Mutational analysis of a nanobody against a Plasmodium berghei Cir/Yir/Bir protein

The nanobody covered a largely helical surface, together with an adjoining loop, on a putative Cir/Yir/Bir variant antigen of Plasmodium berghei. All structures and binding effects described here were computed, and none was measured.

Target sequence, possibly one domain of the protein: MDINISHMSKFYKLLKLLCDMDTSYNNENSSQALEHAKAFADEYQKLLNDDNNIDNSSYNKVLLVLSNYYNNFEKGRSYNGTSINLSP

Starting nanobody, numbered sequentially along the chain: EVQLVESGGGLVQPGGSLRLSCAASGRTFSLGRMGWFRQAPGQEREFVALISLISGSTDYSDSAKGRFTISRDNAKNTVYLQMNSLKPEDTGVYFCAASEFFNDRMDYWGQGTQVTVSS

Predicted structure:
């Protein structure tokens, strides 16, 4: 199933939230970046539950790309899985 | 302040399964990730699995891939580790850990729950 204009509007909203999150972080406004991250997660969850989200569909693949973008951003800022601090 | 309480550890035979739980309480609104680390006697603490509380994205150590599944229930501020196909080398104390959003380290640690895989 191909992506249509209605789907592009929803995906644009997610992308804009990612950009706003990144901008807030680069401006050292961590609380605003967190607000955008939570808004991204809320909108992402709605699109995950959409009837168009069929395994291996173009719709599903775009969601995976957006999710991976967010995760790469978060991992680069929060935690590297190969390195841990064992002390409190 | 955030507190983490693990449960679900125990003694199990090789090939068996266990499900660990970690409940977070306190000022949890700014937590970004939670996960599991383990430590065998005489060994350093090692990464097992991590989940983003924001996106739900998961990450696993090589030893956990395919056998362990991390999941979350944000309504309960709880994460779970489903451990299948357990091996004696999985024996150790399993610690829950959590990080503040944007931190590159784990900020909070639980007391640990013992997992023993033995005949």
């Amino acid at each position: 199933m191909d992506i249509n204009i209605s789907h592009m509007s929803k995906f644009y909203k997610l992308l804009k939230l990612l950009c706003d999150m990144d901008t807030s972080y680069n401006n050292e406004n961590s609380s605003q970046a967190l607000e955008h991250a939570k808004a991204f997660a809320d909108e992402y969850q709605k699109l995950l539950n959409d009837d168009n989200n069929i395994d291996n569909s173009s719709y599903n693949k775009v969601l995976l790309v957006l999710s991976n973008y967010y995760n790469n951003f978060e991992k680069g800022r929060s935690y590297n899985g190969t390195s841990i601090n064992l002390s409190p | 302040e955030v507190q983490l309480v693990e449960s679900g550890g125990g003694l199990v035979q090789p090939g068996g399964s266990l499900r660990l739980s970690c409940a977070a309480s306190g000022r949890t609104f700014s937590l970004g990730r939670m996960g599991w680390f383990r430590q065998a006697p005489g060994q350093e603490r090692e990464f097992v699995a991590l989940i983003s509380l924001i996106s739900g994205s998961t990450d696993y150590s090589d030893s956990a891939k395919g056998r362990f599944t991390i999941s979350r229930d944000n309504a309960k501020n709880t994460v779970y580790l489903q451990m299948n196909s357990l091996k004696p080398e999985d024996t150790g104390v399993y610690f829950c850990a959590a990080s503040e959003f944007f931190n590159d380290r784990m900020d909070y640690w639980g007391q640990g729950t013992q997992v023993t895989v033995s005949s």

Initially, the binder's CDR2 and CDR3 lay against the helices, while its framework residues F37 and F47 rested on Y79 in the target's loop. Each mutant was made from, and compared with, the best design so far, termed the reference.

(1) G32I and F101I were introduced together. G32, in CDR1, had grazed the target's E74, while F101, in CDR3, had packed against L34, A37 and E74. In predicted binding, the advantage went to the reference. The mutant could not be placed on the target with confidence. Crowding at 32 or loss of the ring at 101 could have been responsible.

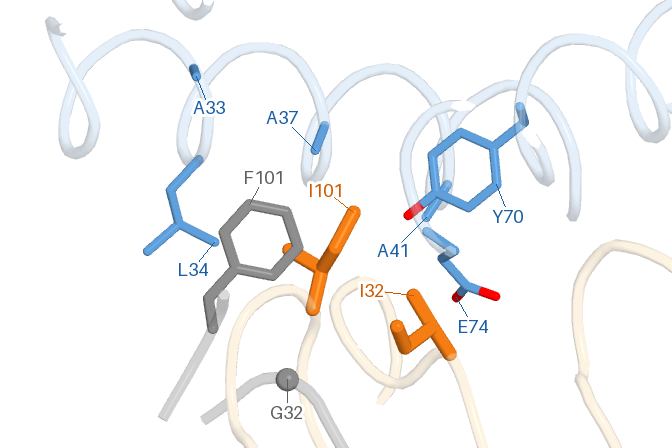
Binder mutations F101I and G32I near target residues A33, L34, A37, Y70 and E74, with old side chains gray, new ones orange and target residues blue, as in all close-ups. The close-ups each come from a single predicted structure, whose polar contacts are dashed; the text goes by what most predictions agree on, which may be fewer bonds.

(2) R33Y replaced a CDR1 arginine that lightly touched the target's E74, K75, S78 and Y79. The prediction for this mutation was that binding deteriorated. No reliable pose emerged, though a rigid, neutral ring may be a poor substitute for a flexible cation beside an acidic residue.

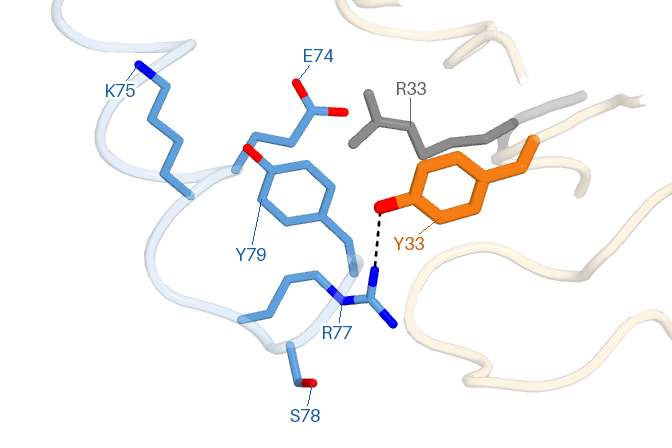
R33Y beside target residues E74, K75, R77, S78 and Y79.

(3) S52K lengthened a CDR2 serine that hydrogen-bonded to the target's E74. Incorporating it was predicted to reduce affinity, and the binding mode became uncertain. Although lysine complements glutamate in charge, it may have been too long for a space that suited serine.

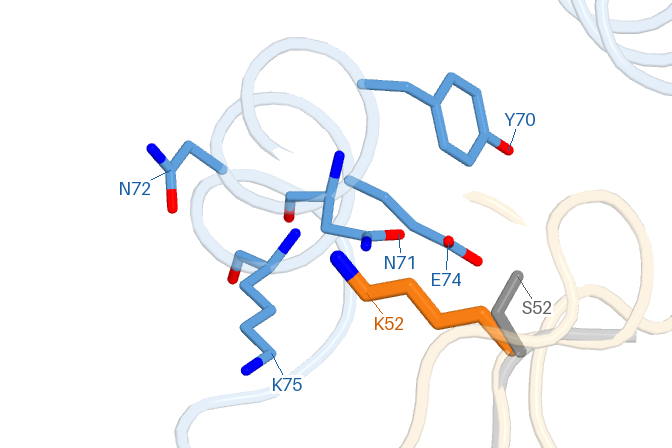
S52K, overlaid on the reference pose, near target residues Y70, N71, E74 and K75.

(4) F101W enlarged the CDR3 ring that lay against the target's L34, A37 and E74. Its modelled consequence was a large improvement in binding, and the mutant became the reference. W101 packed on the target's M21, A33, L34, A37 and F73, hydrogen-bonded to Y70, and bonded to R77 through its backbone. The binder's W109 also reached the target's I84, while F102 left Y25 and A33. The indole probably filled the hydrophobic site more completely, while supplying a hydrogen-bond donor that phenylalanine lacks.

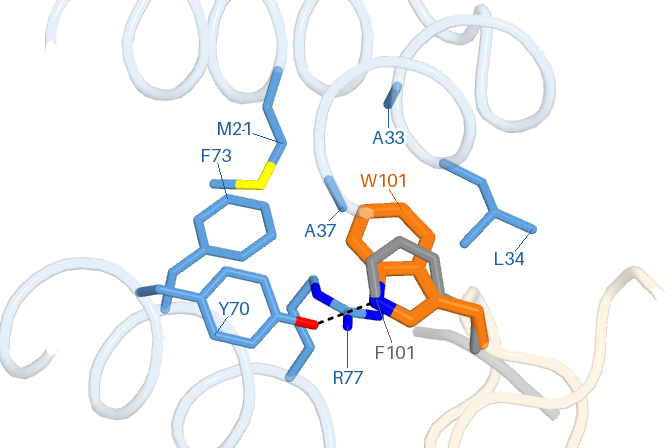
F101W among target residues M21, A33, L34, A37, Y70, F73 and R77.

(5) F29E and N103D each added a negative charge. F29, in CDR1, had formed a backbone hydrogen bond to the target's K38, and N103, in CDR3, had brushed R77. With both mutations, the complex was expected to be more stable, and both were carried forward. Their contacts were unchanged, and the binder's W109 left the target's I84. Longer-range attraction to K38 or R77 might explain the gain, but neither mutation could be credited alone.

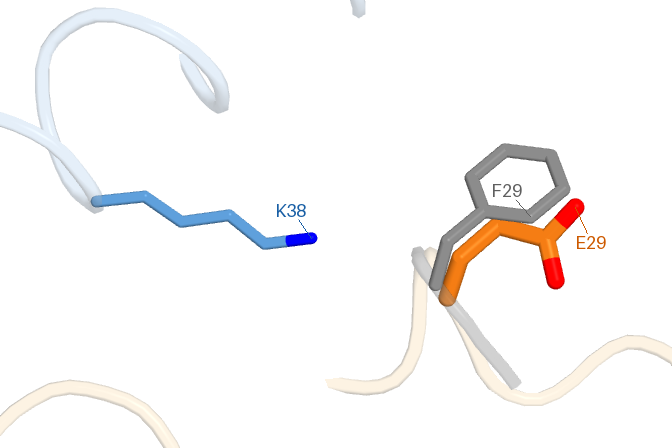
F29E beside the target's K38.

(6) R33Y was tested in the updated reference, where R33 packed on the target's E74. It made for a far worse binder in the model. Y33 still touched E74, and new hydrogen bonds joined the binder's S55 to E74 and its D104 to the N85 backbone. However, the binder's D59 lost a salt bridge with the target's K75, and D104 left S78. Removing the positive charge beside E74 probably cost more than the new bonds returned.

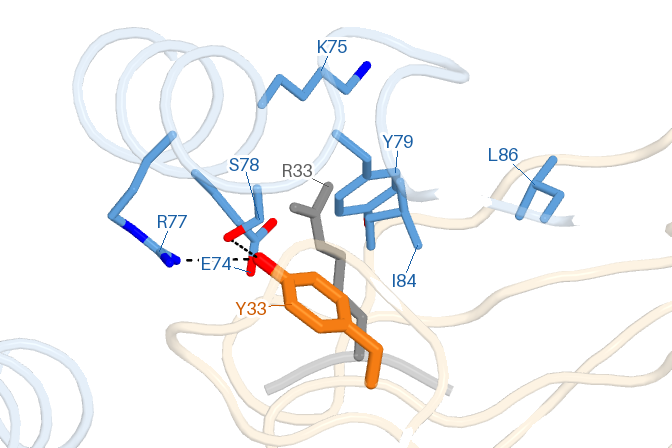
R33Y with target residues E74, K75, R77, S78, Y79, I84 and L86.

(7) I54T altered a CDR2 residue that packed against the target's A37, K38 and Y70. The computed comparison favored the reference by a wide margin. No dependable pose was obtained. Threonine is branched like isoleucine but smaller and polar, which suggested that this patch needed a nonpolar side chain to cover it.

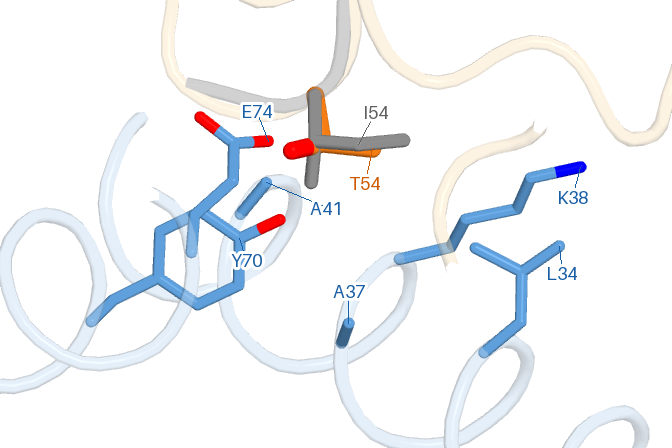
I54T, overlaid on the reference pose, near target residues L34, A37, K38, A41 and Y70.

(8) W101F restored phenylalanine where tryptophan contacted the target's M21, A33, L34, A37, Y70, F73 and R77. The result was a steep deterioration in predicted binding. F101 kept the other contacts but lost M21, A33 and the hydrogen bond to Y70. The binder's F102 returned to the target's Y25 and A33, and R105 packed on N85, evidently without compensating. This reversal supported the importance of the indole itself.

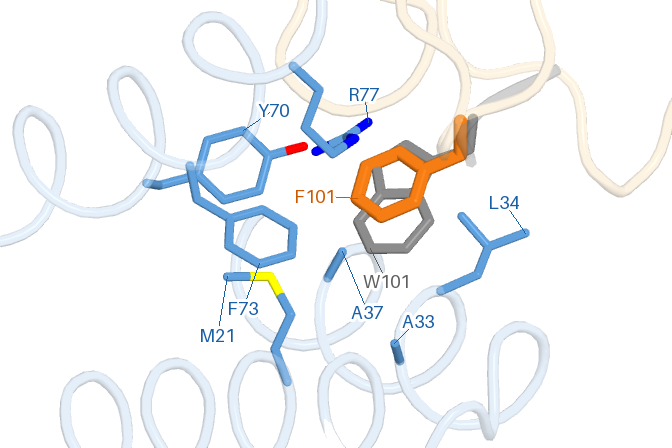
W101F among target residues M21, A33, L34, A37, Y70, F73 and R77.

(9) F102L changed the neighboring CDR3 residue, which rested on the target's S30. Incorporating it was expected to boost affinity, and it was retained in the reference. L102 packed against the target's Y25, F73, E74 and R77. The binder's R33 gained a hydrogen bond to the Y79 backbone, F37 packed on Y79, and F47 met G81, although W101 lost its bond to R77 and D104 left S78. The smaller, more flexible leucine apparently fitted beside W101 where a ring could not.

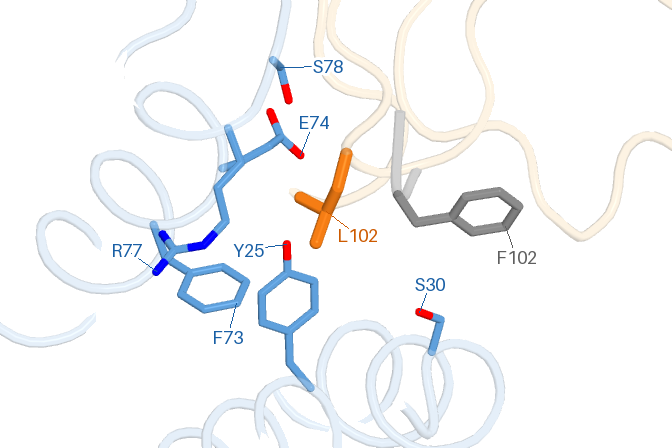
F102L with target residues Y25, S30, F73, E74, R77 and S78.

(10) L50I moved the branch point of a CDR2 side chain lying on the target's Y79. In the model, binding held, and the reference was kept. I50 also packed on Y79, so either isomer seemed to offer the ring enough nonpolar surface.

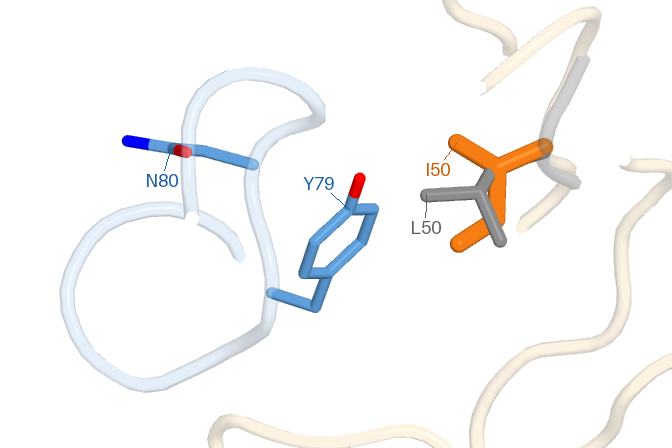
L50I beside target residues Y79 and N80.

(11) R33K was combined with D103N. R33 had packed on the target's E74 and bonded to the Y79 backbone, whereas D103 had only skimmed R77, S78 and Y79. With this pair, the complex was predicted to be about as stable as before, and neither mutation was adopted. K33 preserved the arginine's contacts and added a hydrogen bond to S78, while N103 bonded to Y79 backbone to backbone. These bonds may simply have replaced ones made with water.

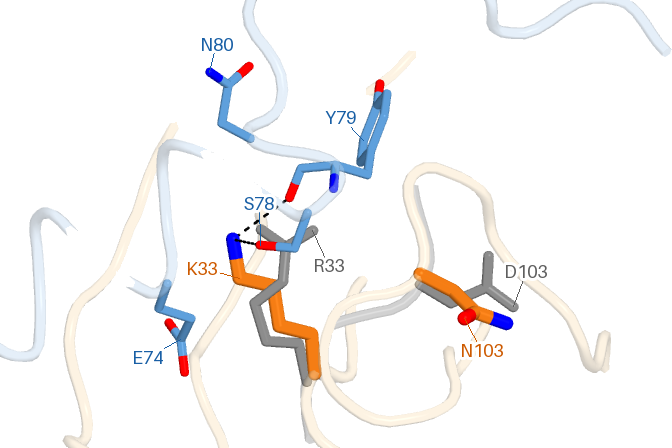
R33K and D103N near target residues E74, S78, Y79 and N80.

(12) L102W put a large ring in place of the leucine that contacted the target's Y25, F73, E74 and R77. It made for a worse predicted binder. The pose shifted, and W102 rested on S30, as phenylalanine had. The binder's W101 reached Y25 and F47 moved from G81 to Y79, while R33 lost its bond to Y79 and D59 its salt bridge with K75. The space next to W101 again appeared too tight for an aromatic residue.

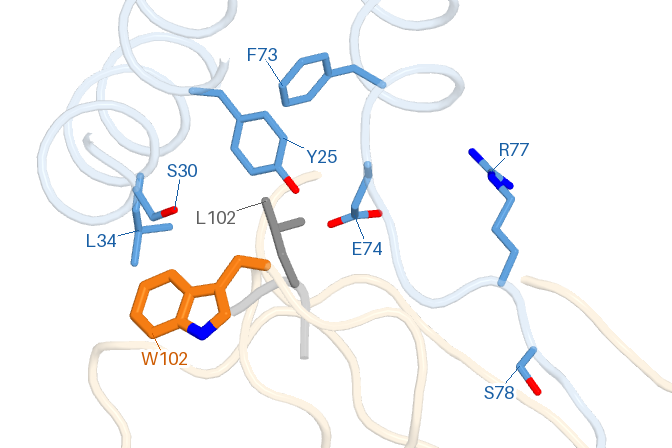
L102W with target residues Y25, S30, L34, F73, E74, R77 and S78.

(13) D103E extended an acidic side chain in marginal contact with the target's R77, S78 and Y79. Against the reference, predicted binding was a tie, and aspartate stayed. E103 remained just as peripheral, which probably explained why the extra length mattered little.

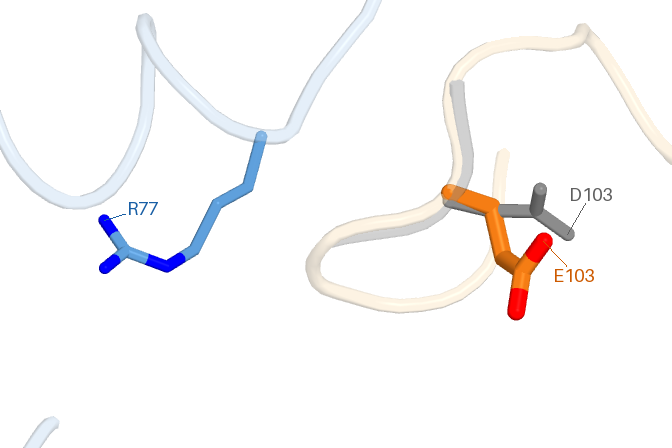
D103E near the target's R77.

(14) G32A added a methyl group to the CDR1 glycine at the edge of the target's E74. Binding was computed to deteriorate. A32 made the same faint contact, so the interface did not explain the loss. Glycine may have allowed a loop conformation that is less accessible to residues with side chains.

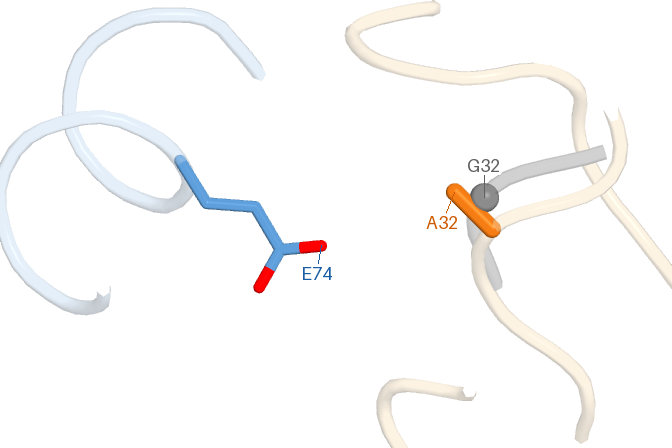
G32A near the target's E74.

(15) R33K was examined alone, replacing the arginine that engaged the target's E74 and Y79 backbone. Incorporating it was not expected to alter affinity appreciably, and arginine was kept. K33 again retained both contacts and bonded to S78. Taken with the tyrosine mutants, this suggested that a flexible cation mattered more than its exact shape. It also implied that D103N had been roughly neutral in mutant 11.

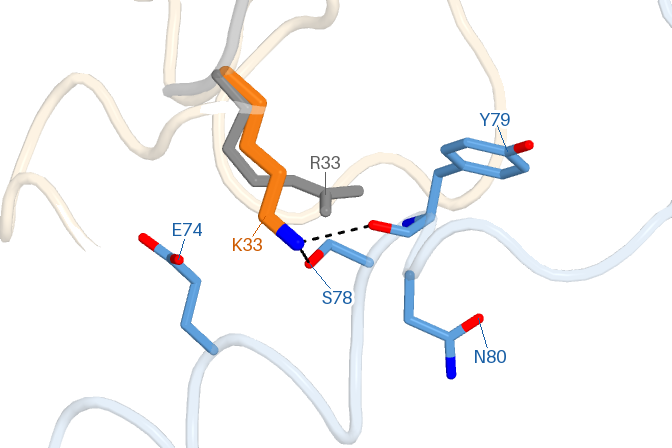
R33K with target residues E74, S78, Y79 and N80.

(16) S57Y enlarged a CDR2 serine that scarcely reached the target's N71. Modelled binding held at about the same level, and the reference stood. Y57 packed on the target's N71 and K75, but the binder's D59 lost its salt bridge with K75. One interaction seemed to have been traded for another.

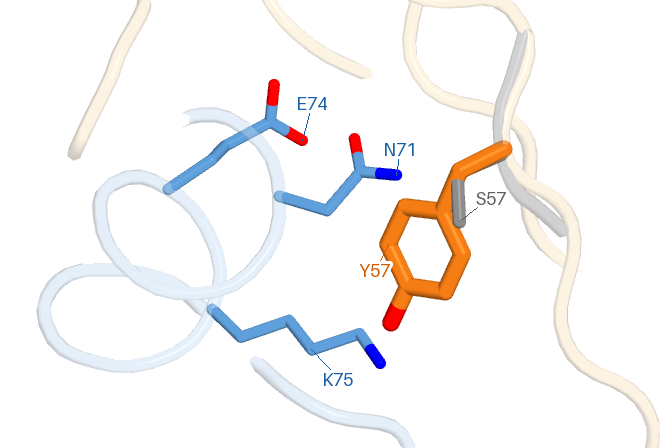
S57Y beside target residues N71, E74 and K75.

(17) S30E and S52N were made together. The binder's S30, in CDR1, had grazed the target's L34, and S52 had hydrogen-bonded to E74. With these mutations, the complex was expected to be less stable. Both positions kept their contacts, but the binder's R33, F37 and F47 no longer packed on E74, Y79 and G81, respectively. Extra bulk at 52 may have displaced the binder, although an effect of E30 could not be excluded.

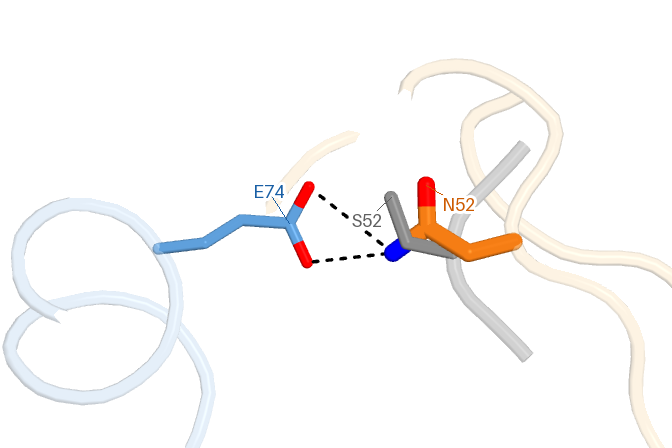
S52N beside the target's E74.

(18) L50V was paired with D103P. L50 had packed on the target's Y79, and D103 had lain at the fringe of R77, S78 and Y79. The pair made for a far worse binder in the prediction. Neither new residue held a steady contact, and the binder's R33, F37 and D59 lost their interactions with E74, Y79 and K75, respectively. Valine may have been too short to reach Y79, or proline may have distorted CDR3.

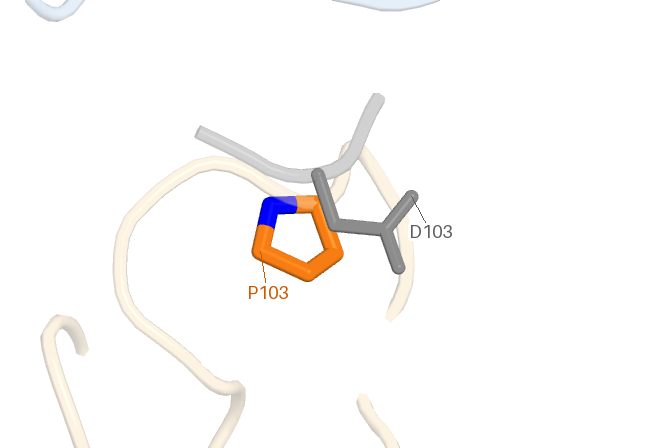
D103P, with no target residue close enough to be drawn.

(19) D103R and R105P both altered CDR3, where D103 had lightly touched the target's R77, S78 and Y79, and R105 had brushed Y79. In computed binding, the advantage lay with the reference. R103 only grazed S78, and P105 had no lasting contact. The binder's D104 regained S78, but R33 lost its hold on E74 and Y79, and F37 left Y79. Repulsion from the target's R77 and a backbone constrained by proline were both plausible causes.

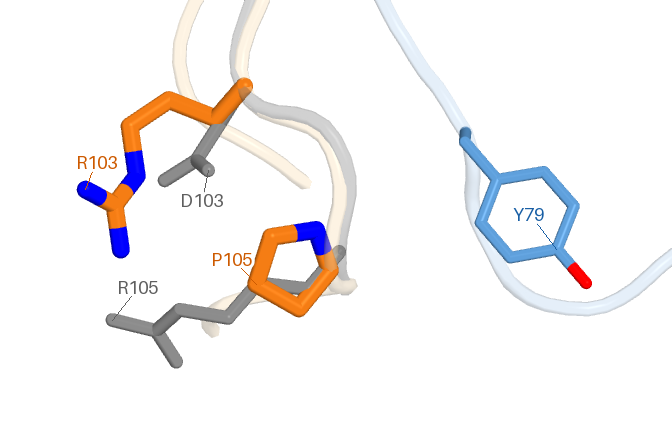
D103R and R105P near the target's Y79.

The best design overall was mutant 9, carrying F29E, F101W, F102L and N103D. It had a confidently modelled interface and was predicted to bind far better than the starting nanobody.

Final sequence: EVQLVESGGGLVQPGGSLRLSCAASGRTESLGRMGWFRQAPGQEREFVALISLISGSTDYSDSAKGRFTISRDNAKNTVYLQMNSLKPEDTGVYFCAASEWLDDRMDYWGQGTQVTVSS

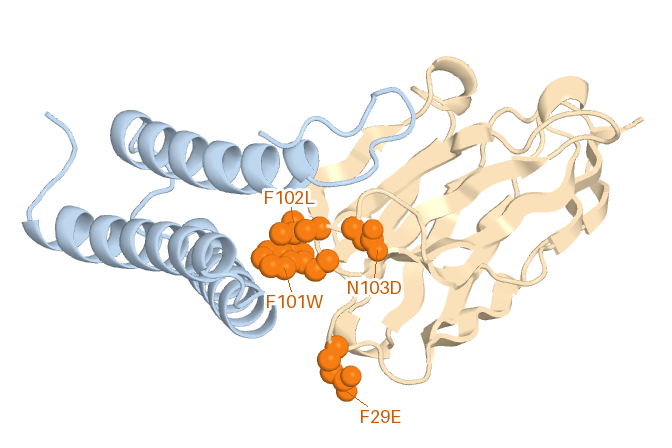
The final complex, with the target pale blue, the binder pale orange and side chains that differ from the start shown as orange spheres.

For this target, the predictions favored a hydrophobic core built on three binder positions. Tryptophan at 101 covered the target's M21, A33, L34, A37 and F73 and hydrogen-bonded to Y70. Leucine at 102 fitted against Y25 and F73, and isoleucine at 54 covered A37, K38 and Y70. Around this core, the predictions favored arginine or lysine at 33 and serine at 52, both facing the target's E74, along with glycine at 32 and either leucine or isoleucine at 50 against Y79. Acidic residues at 29 and 103 helped as a pair, although 103 also accepted asparagine.

The predictions argued against a smaller ring at 101, an aromatic residue at 102 beside the tryptophan, tyrosine at 33, threonine at 54, lysine at 52 and even alanine at 32. Prolines in CDR3 and valine at 50 also warranted caution, though they were tested only alongside other mutations.